# Designing a minibinder for a Streptomyces nucleotidyl transferase domain protein

The target is a polymerase nucleotidyl transferase domain-containing protein from Streptomyces.

Target sequence: MSNPQNGYLPPGDHLKTWEQVCTEYGTSKARRTLLADLRVVLLALRKLGVETVWLDGSFSTGKIRPGDIDVIYAPPTNADVWNWGLLSPHNRIKLKARCKIDLWPSTAHGVFVLGTPEQSIKSFMSTDRDGTPRGMLRLDLGGPL

Starting binder: PYNFDLKEDMLELVRKIDREEGFGLSENDLELAAAVKYIQFKGEKDEEKVIRAIKKKLKKKKQ

Computed backbone of the complex, before any changes:
């Protein structure tokens, strides 16, 4: 039953509207700047058929100045998603460097910490460094952005 | 002059280029192109570099 405004969310998905995310997590100028760029990305993802995203990392904690937003999206079946380059590895690098948004498909899989077993990005982000389960914010892109 | 820290400026430039070149892309396509170019060129100061990149992208997509 914990609700760690200043810490990690309890395990599981925490469904929020965009308005709730902005109100609850846009509590500083730094956070509002990140959210403004995130909205551009979310609108583009929705146009490409993405219905669901998860937000994780220090942004989903009480940290006053998170360095970035970790975003996982459920890949669409729309073939045009790759033709626009939004989701390409090159654009992901630029998105992190310029907007501080670390964007990953939920199907991404690999070794995210040297010396650990291969796993999905969603599995990796569902636990902290100690392996303790933690929650993520979930956002339905069908609602108002 | 365009300020590429602003998504609205990028979208306006993308729309302008589409009109001037006559590519005839849909508004949905222009908004997607603008989002991608905003991400790629946020903070860029060289307007001509951005224009060239937009023209290349829209030309490819018109087909």
């Amino acid at each position: 039953m914990s609700n760690p405004q200043n810490g990690y969310l309890p395990p599981g998905d925490h469904l929020k509207t965009w308005e709730q995310v902005c109100t609850e997590y846009g509590t500083s100028k730094a956070r509002r700047t990140l959210l403004a760029d995130l909205r551009v990305v979310l609108l583009a993802l929705r146009k490409l058929g993405v219905e669901t995203v998860w937000l994780d990392g220090s942004f989903s904690t009480g940290k006053i100045r998170p360095g970035d937003i970790d975003v996982i999206y459920a890949p669409p079946t729309n073939a045009d998603v790759w033709n626009w380059g939004l989701l390409s590895p090159h654009n992901r690098i630029k998105l992190k460097a310029r907007c501080k948004i670390d964007l990953w498909p939920s199907t991404a899989h690999g070794v995210f910490v040297l010396g650990t077993p291969e796993q999905s990005i969603k599995s990796f982000m569902s636990t902290d460094r100690d392996g303790t389960p933690r929650g993520m914010l979930r956002l339905d892109l069908g609602g108002p952005l | 002059p365009y300020n590429f820290d602003l998504k609205e400026d990028m979208l306006e430039l993308v729309r302008k280029i589409d009109r001037e070149e006559g590519f005839g892309l849909s508004e949905n396509d222009l908004e997607l192109a603008a989002a991608v170019k905003y991400i790629q060129f946020k903070g860029e100061k060289d307007e001509e570099k951005v224009i060239r990149a937009i023209k290349k992208k829209l030309k490819k997509k018109k087909q």

Every structure and binding outcome here is a computed prediction, and none has been measured in an experiment.

## The middle of helix 2 and the neighbouring helices

What's the verdict on swapping I to E at position 39 of the binder? Very unfavourable, with much weaker predicted binding. I39, in helix 2, rests against target K94 and L95, whereas the E39 design cannot be placed reliably on the target. Pressing a charge against a greasy leucine is a plausible cause. The starting binder remains the working design.

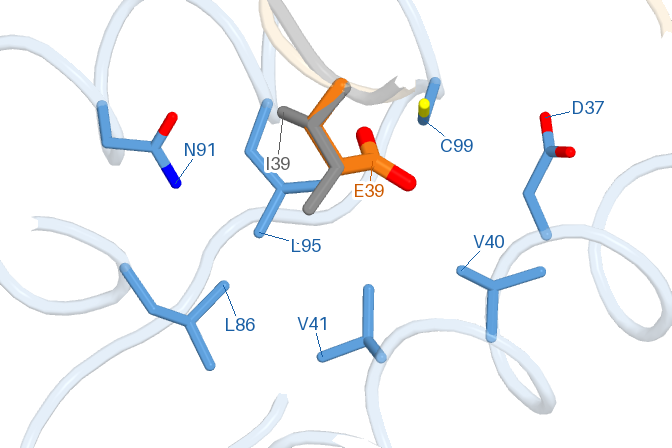
I to E at position 39, laid onto the earlier pose near target N91 and L95, with the old side chain gray, the new one orange and target residues blue. Dashes in these pictures mark polar contacts in a single prediction; some don't hold up in repeat predictions, and the text doesn't count them.

Would K to N at position 7, together with V to T at position 36, hurt binding? Yes, the pair is predicted to hurt, and is dropped. In helix 1, N7 touches target V40 just as K7 does. In helix 2, V36 leans on target L86, but the more polar T36 only grazes W84, L86 and N91. That loosened contact may be the cost, though either swap could be responsible.

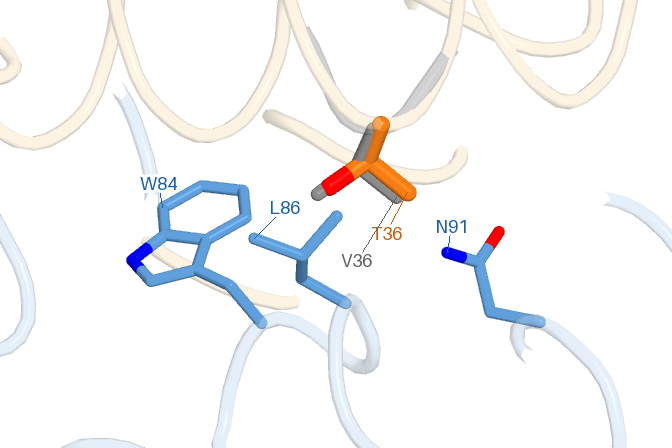
V to T at position 36, with target W84, L86 and N91.

Is a design with K to F at position 7 and K to V at position 61 affinity-enhancing, affinity-reducing or neutral? Affinity-enhancing, by prediction, so it becomes the working design. F7 still meets target V40, and V61, in helix 3, still meets target W84. Those nonpolar partners probably prefer uncharged, greasy neighbours, although the swaps cannot be credited separately. Elsewhere, binder N28 settles against target K47, and binder K42 loses a backbone hydrogen bond to target R98.

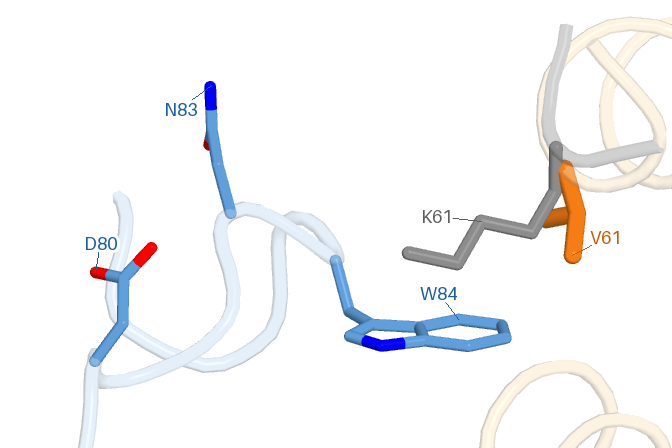
K to V at position 61, with target D80, N83 and W84.

Is the binder likely to gain or lose affinity with V to Y at position 36 and I to V at position 39? It is predicted to lose, so neither is kept. Y36 spreads beyond target L86 to W84 and G85, V39 retains target K94 and L95, and binder N28 no longer lies against target K47. The ring may be too bulky or the valine too short; touching more residues does not guarantee a better fit.

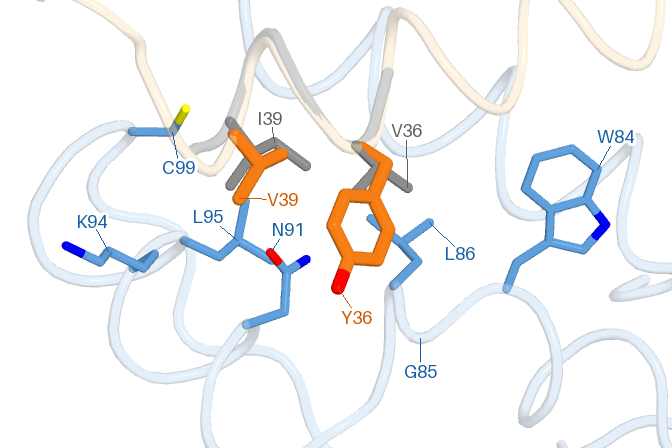
V to Y at position 36 and I to V at position 39, with target W84, L86, K94 and L95.

How does I to L at position 39 fare? Very unfavourably: predicted binding is much weaker. L39 keeps target L95 but trades K94 for V40 and V41, and binder N28 again stops leaning on target K47. Leucine matches isoleucine in size but branches farther from the backbone, which suggests that shape matters greatly here. I39 stays.

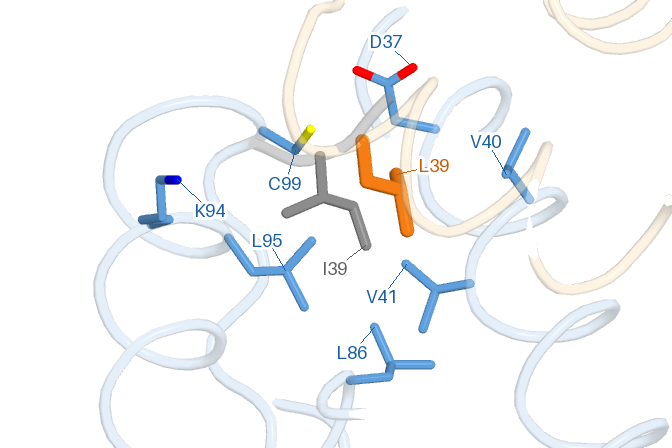
I to L at position 39, with target V40, V41, K94 and L95.

## The two ends of helix 2

Would F to L at position 41 weaken the binder's hold? No real effect is predicted. Both side chains merely brush target R98, so removing the ring presumably costs the interface little. The working design keeps F41.

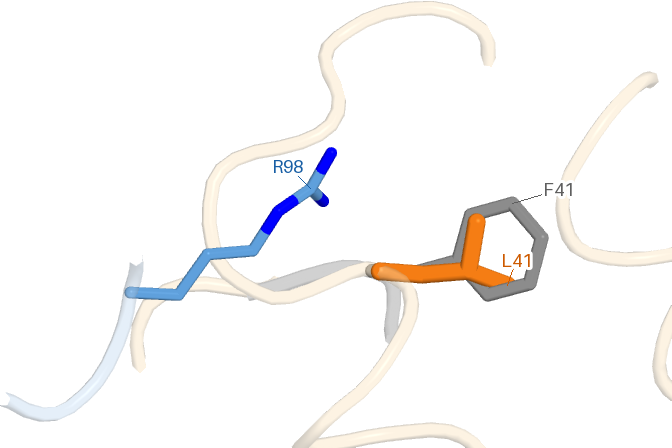
F to L at position 41, with target R98.

How should we classify F to M at position 41? Neutral for predicted affinity, and it is not adopted. The flexible methionine also just skims target R98. Binder Q40 now nestles against target N91, and binder K42 regains its backbone hydrogen bond to R98, yet these additions bring no clear benefit.

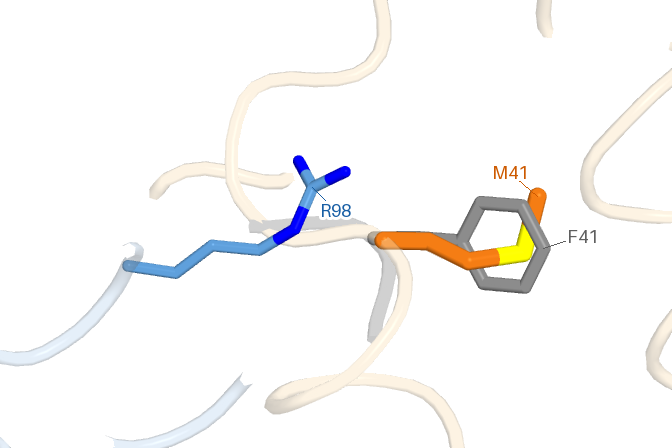
F to M at position 41, with target R98.

Should affinity rise or fall with L to R at position 6 and N to D at position 28? It is predicted to rise, and both swaps enter the working design. Position 6, in a loop, makes no lasting target contact either way. N28 hydrogen-bonds to target K47 and rests against it, while D28 forms a salt bridge with that lysine. Pairing opposite charges is the likelier explanation, but an indirect contribution from R6 remains possible.

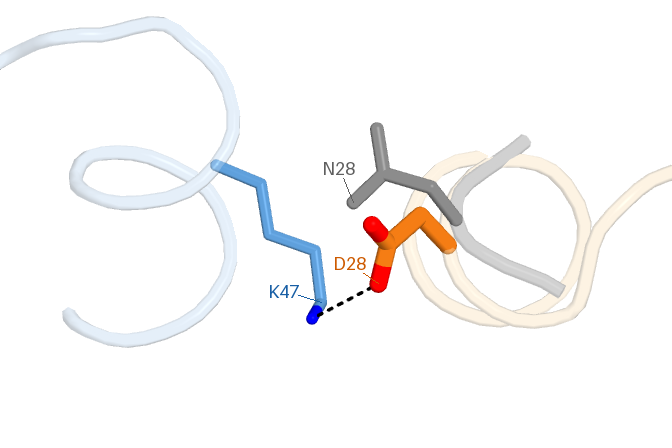
N to D at position 28, with target K47.

What's the verdict on I to W at position 39 with K to Y at position 42? Strongly unfavourable for predicted binding, and both are discarded. Beforehand, I39 meets target K94 and L95, while K42, in the loop after helix 2, forms a salt bridge with target D37 and lies along R98. Afterwards, no dependable bound arrangement emerges. Tryptophan may overfill its site, and tyrosine cannot supply lysine's charge; either could do the damage.

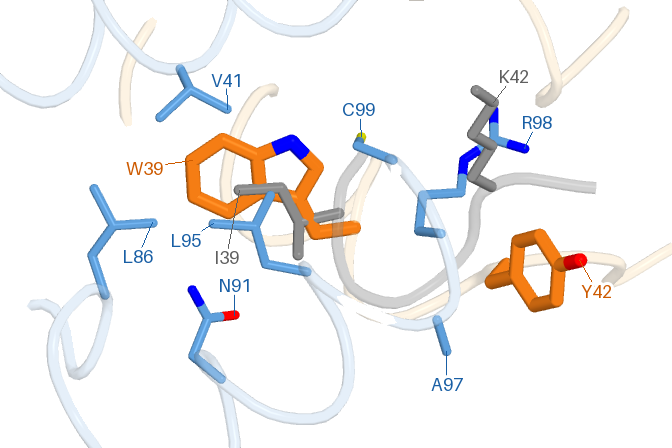
I to W at position 39 and K to Y at position 42, with target L95, R98 and C99.

## The face toward target K47 and W84

Would D to E at position 28, plus V to A at position 61, hurt? Yes, weaker binding is predicted, so D28 and V61 stay. E28 touches target K47 but loses the salt bridge, perhaps because its extra length misplaces the charge. A61 still reaches target W84, with less nonpolar surface to offer. Binder Q40 gains contact with target N91, but the pair of swaps is still a net loss.

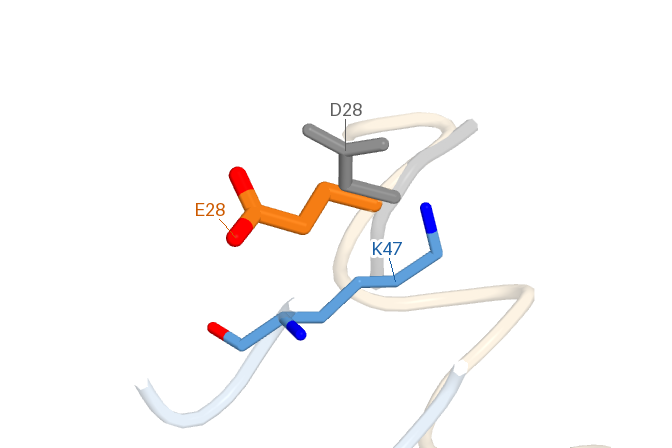
D to E at position 28, with target K47.

Does L to W at position 32 enhance affinity, reduce it or leave it alone? It sharply reduces predicted affinity and is rejected. L32 sits among target A44, K47, L48 and W84, and W32 adds L86. Around it, binder E31 loses its contact and salt bridge with K47, while binder D29 leaves W84 to pair with K47. Binder K42 gains a hydrogen bond to the backbone of target R98. The large ring seems to force its neighbours into a poorer arrangement.

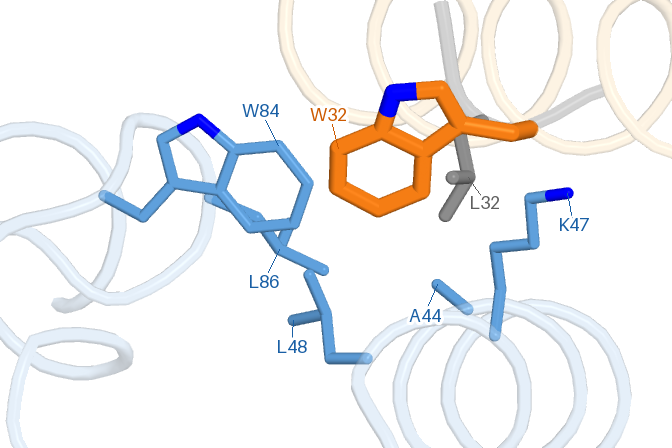
L to W at position 32, with target A44, K47, L48, W84 and L86.

Is L to V at position 32 likely to gain or lose affinity? A loss is predicted, though milder than with tryptophan. V32 keeps target K47, L48 and W84 but falls short of A44, and binder Q40 loses its hydrogen bond to target N91. Valine appears to underfill a pocket that leucine fits well, so L32 remains.

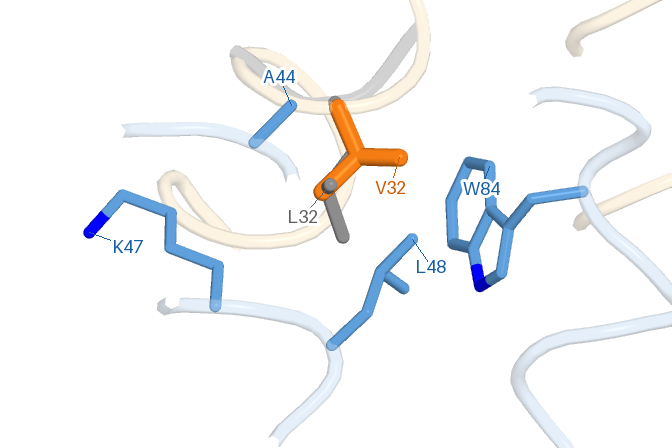
L to V at position 32, with target A44, K47, L48 and W84.

## Along helix 2 and into the following loop

What should we make of I to T at position 39? It is favourable: predicted binding improves, giving a new working design. T39 gives up target K94, keeps L95 and adds a hydrogen bond to N91. Nearby, binder Q40 takes over the K94 contact, binder K42 reaches target C99, and binder E44 forms a salt bridge with target R98. Threonine branches close to the backbone, as isoleucine does, so it probably suits the tight space while offering asparagine a hydroxyl partner.

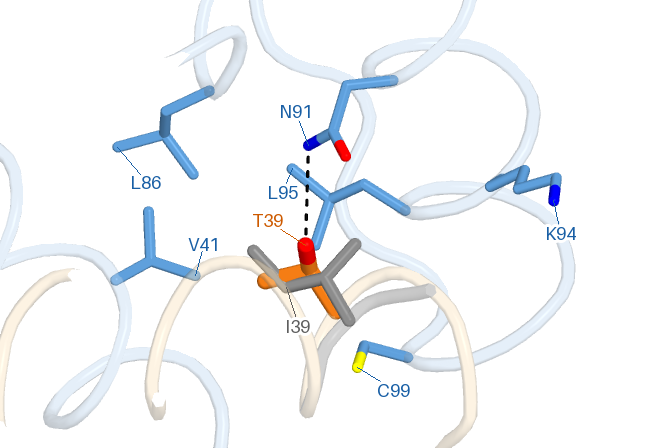
I to T at position 39, with target N91, K94 and L95.

Would E to W at position 31 hurt binding? No, it is expected to make little difference, and E31 stays. The salt bridge to target K47 disappears, but W31 stretches across target V40, L43, A44 and K47, while binder Y38 loses touch with V40. New nonpolar contact may roughly repay those losses.

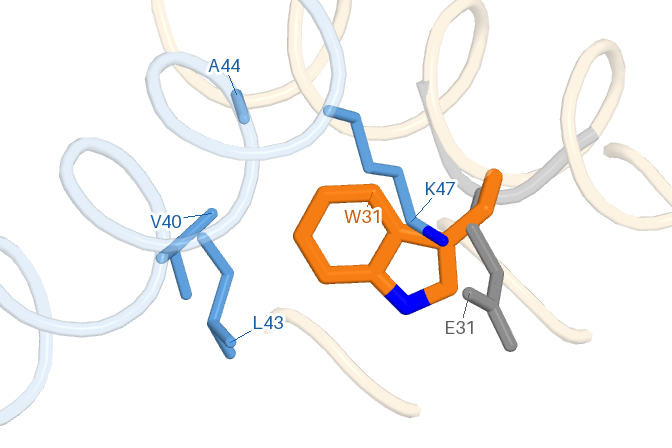
E to W at position 31, with target V40, L43, A44 and K47.

How would you classify A to S at position 33? Neutral, as modelled, so it is not carried forward. Either small side chain has only glancing contact with target W84, which likely leaves the hydroxyl little to do. Binder L32 slips off target K47 without an evident penalty.

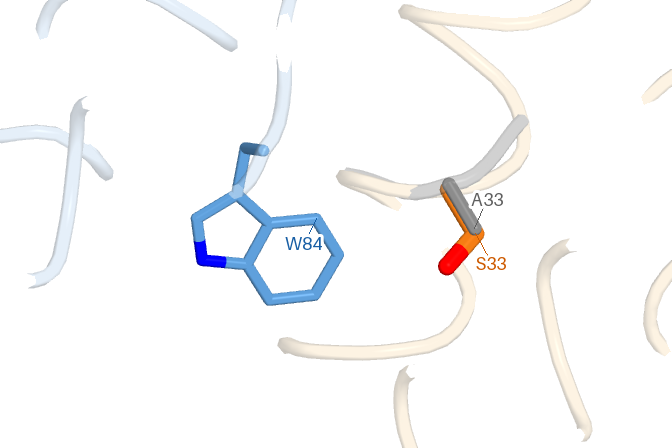
A to S at position 33, with target W84.

Does the binder stand to gain or lose with G to W at position 43? It is predicted to lose affinity, so G43 is retained. Both residues hardly reach target R98, and the contacts do not explain the result. The loop may need a backbone shape that glycine adopts more easily.

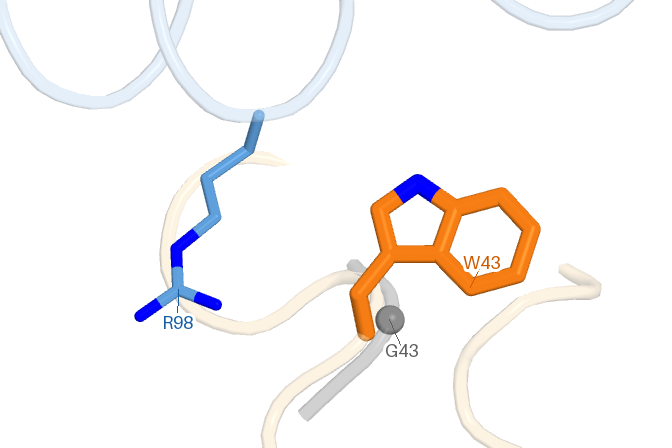
G to W at position 43, with target R98.

What's the verdict on E to Y at position 31? Neutral, with predicted binding about the same. Y31 replaces the salt bridge to target K47 with a hydrogen bond to the backbone of V40, and lies across L43, A44 and K47. Binder D28 draws against K47, but binder Y38 leaves target V40, K42 stops resting on target D37, and E44 loses its salt bridge to target R98. Gains and losses seem to cancel, and E31 stays.

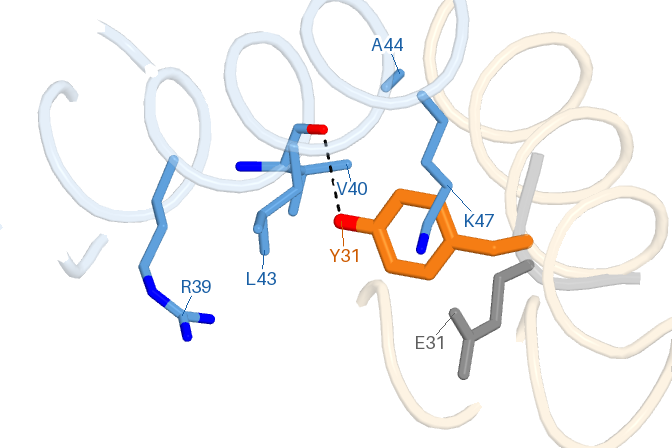
E to Y at position 31, with target V40, L43, A44 and K47.

Would E to D at position 44 harm binding? No, the prediction is essentially unchanged. The shorter acid keeps the salt bridge to target R98, suggesting that this loop position tolerates either length. The working design keeps E44.

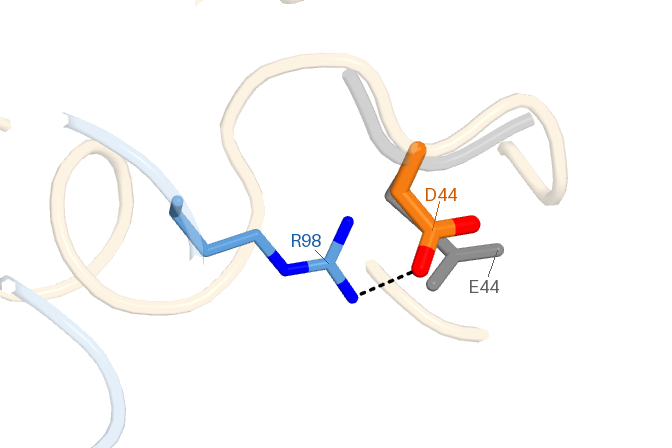
E to D at position 44, with target R98.

## What the target wants from a binder

The best design overall carries R6, F7, D28, T39 and V61. It is predicted to bind far better than the starting binder, with a confidently modelled interface.

Final binder: PYNFDRFEDMLELVRKIDREEGFGLSEDDLELAAAVKYTQFKGEKDEEKVIRAIKKKLKKVKQ

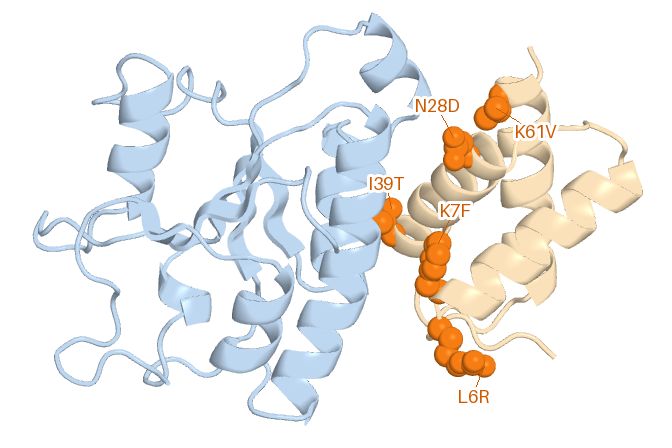
The final complex, with the target pale blue, the binder pale orange and side chains that differ from the start as orange spheres.

The predictions favor a closely fitted helix 2. Binder position 32 wants leucine among target A44, K47, L48 and W84. Position 39 does best with small, branched threonine, touching target L95 and hydrogen-bonding to N91. Nonpolar F7, V36 and V61 cover target V40, L86 and W84 respectively, although those positions were only changed in paired swaps.

Around this core, the favored design matches charges: binder D28 and E31 with target K47, binder K42 with target D37, and an acid at position 44 with target R98. Binder Y38, Q40 and K57, never varied, add hydrogen bonds to target D37, N91 and the W84 backbone respectively. Positions 31, 33 and 41 tolerate the alternatives tried.

The predictions argue against a bulkier or smaller residue at 32, glutamate or leucine at 39, and tryptophan in place of G43. Paired swaps also cast doubt on tryptophan at 39, tyrosine at 42 and a longer acid at 28. On this surface, shape and well-placed polar partners appear to count for more than added bulk.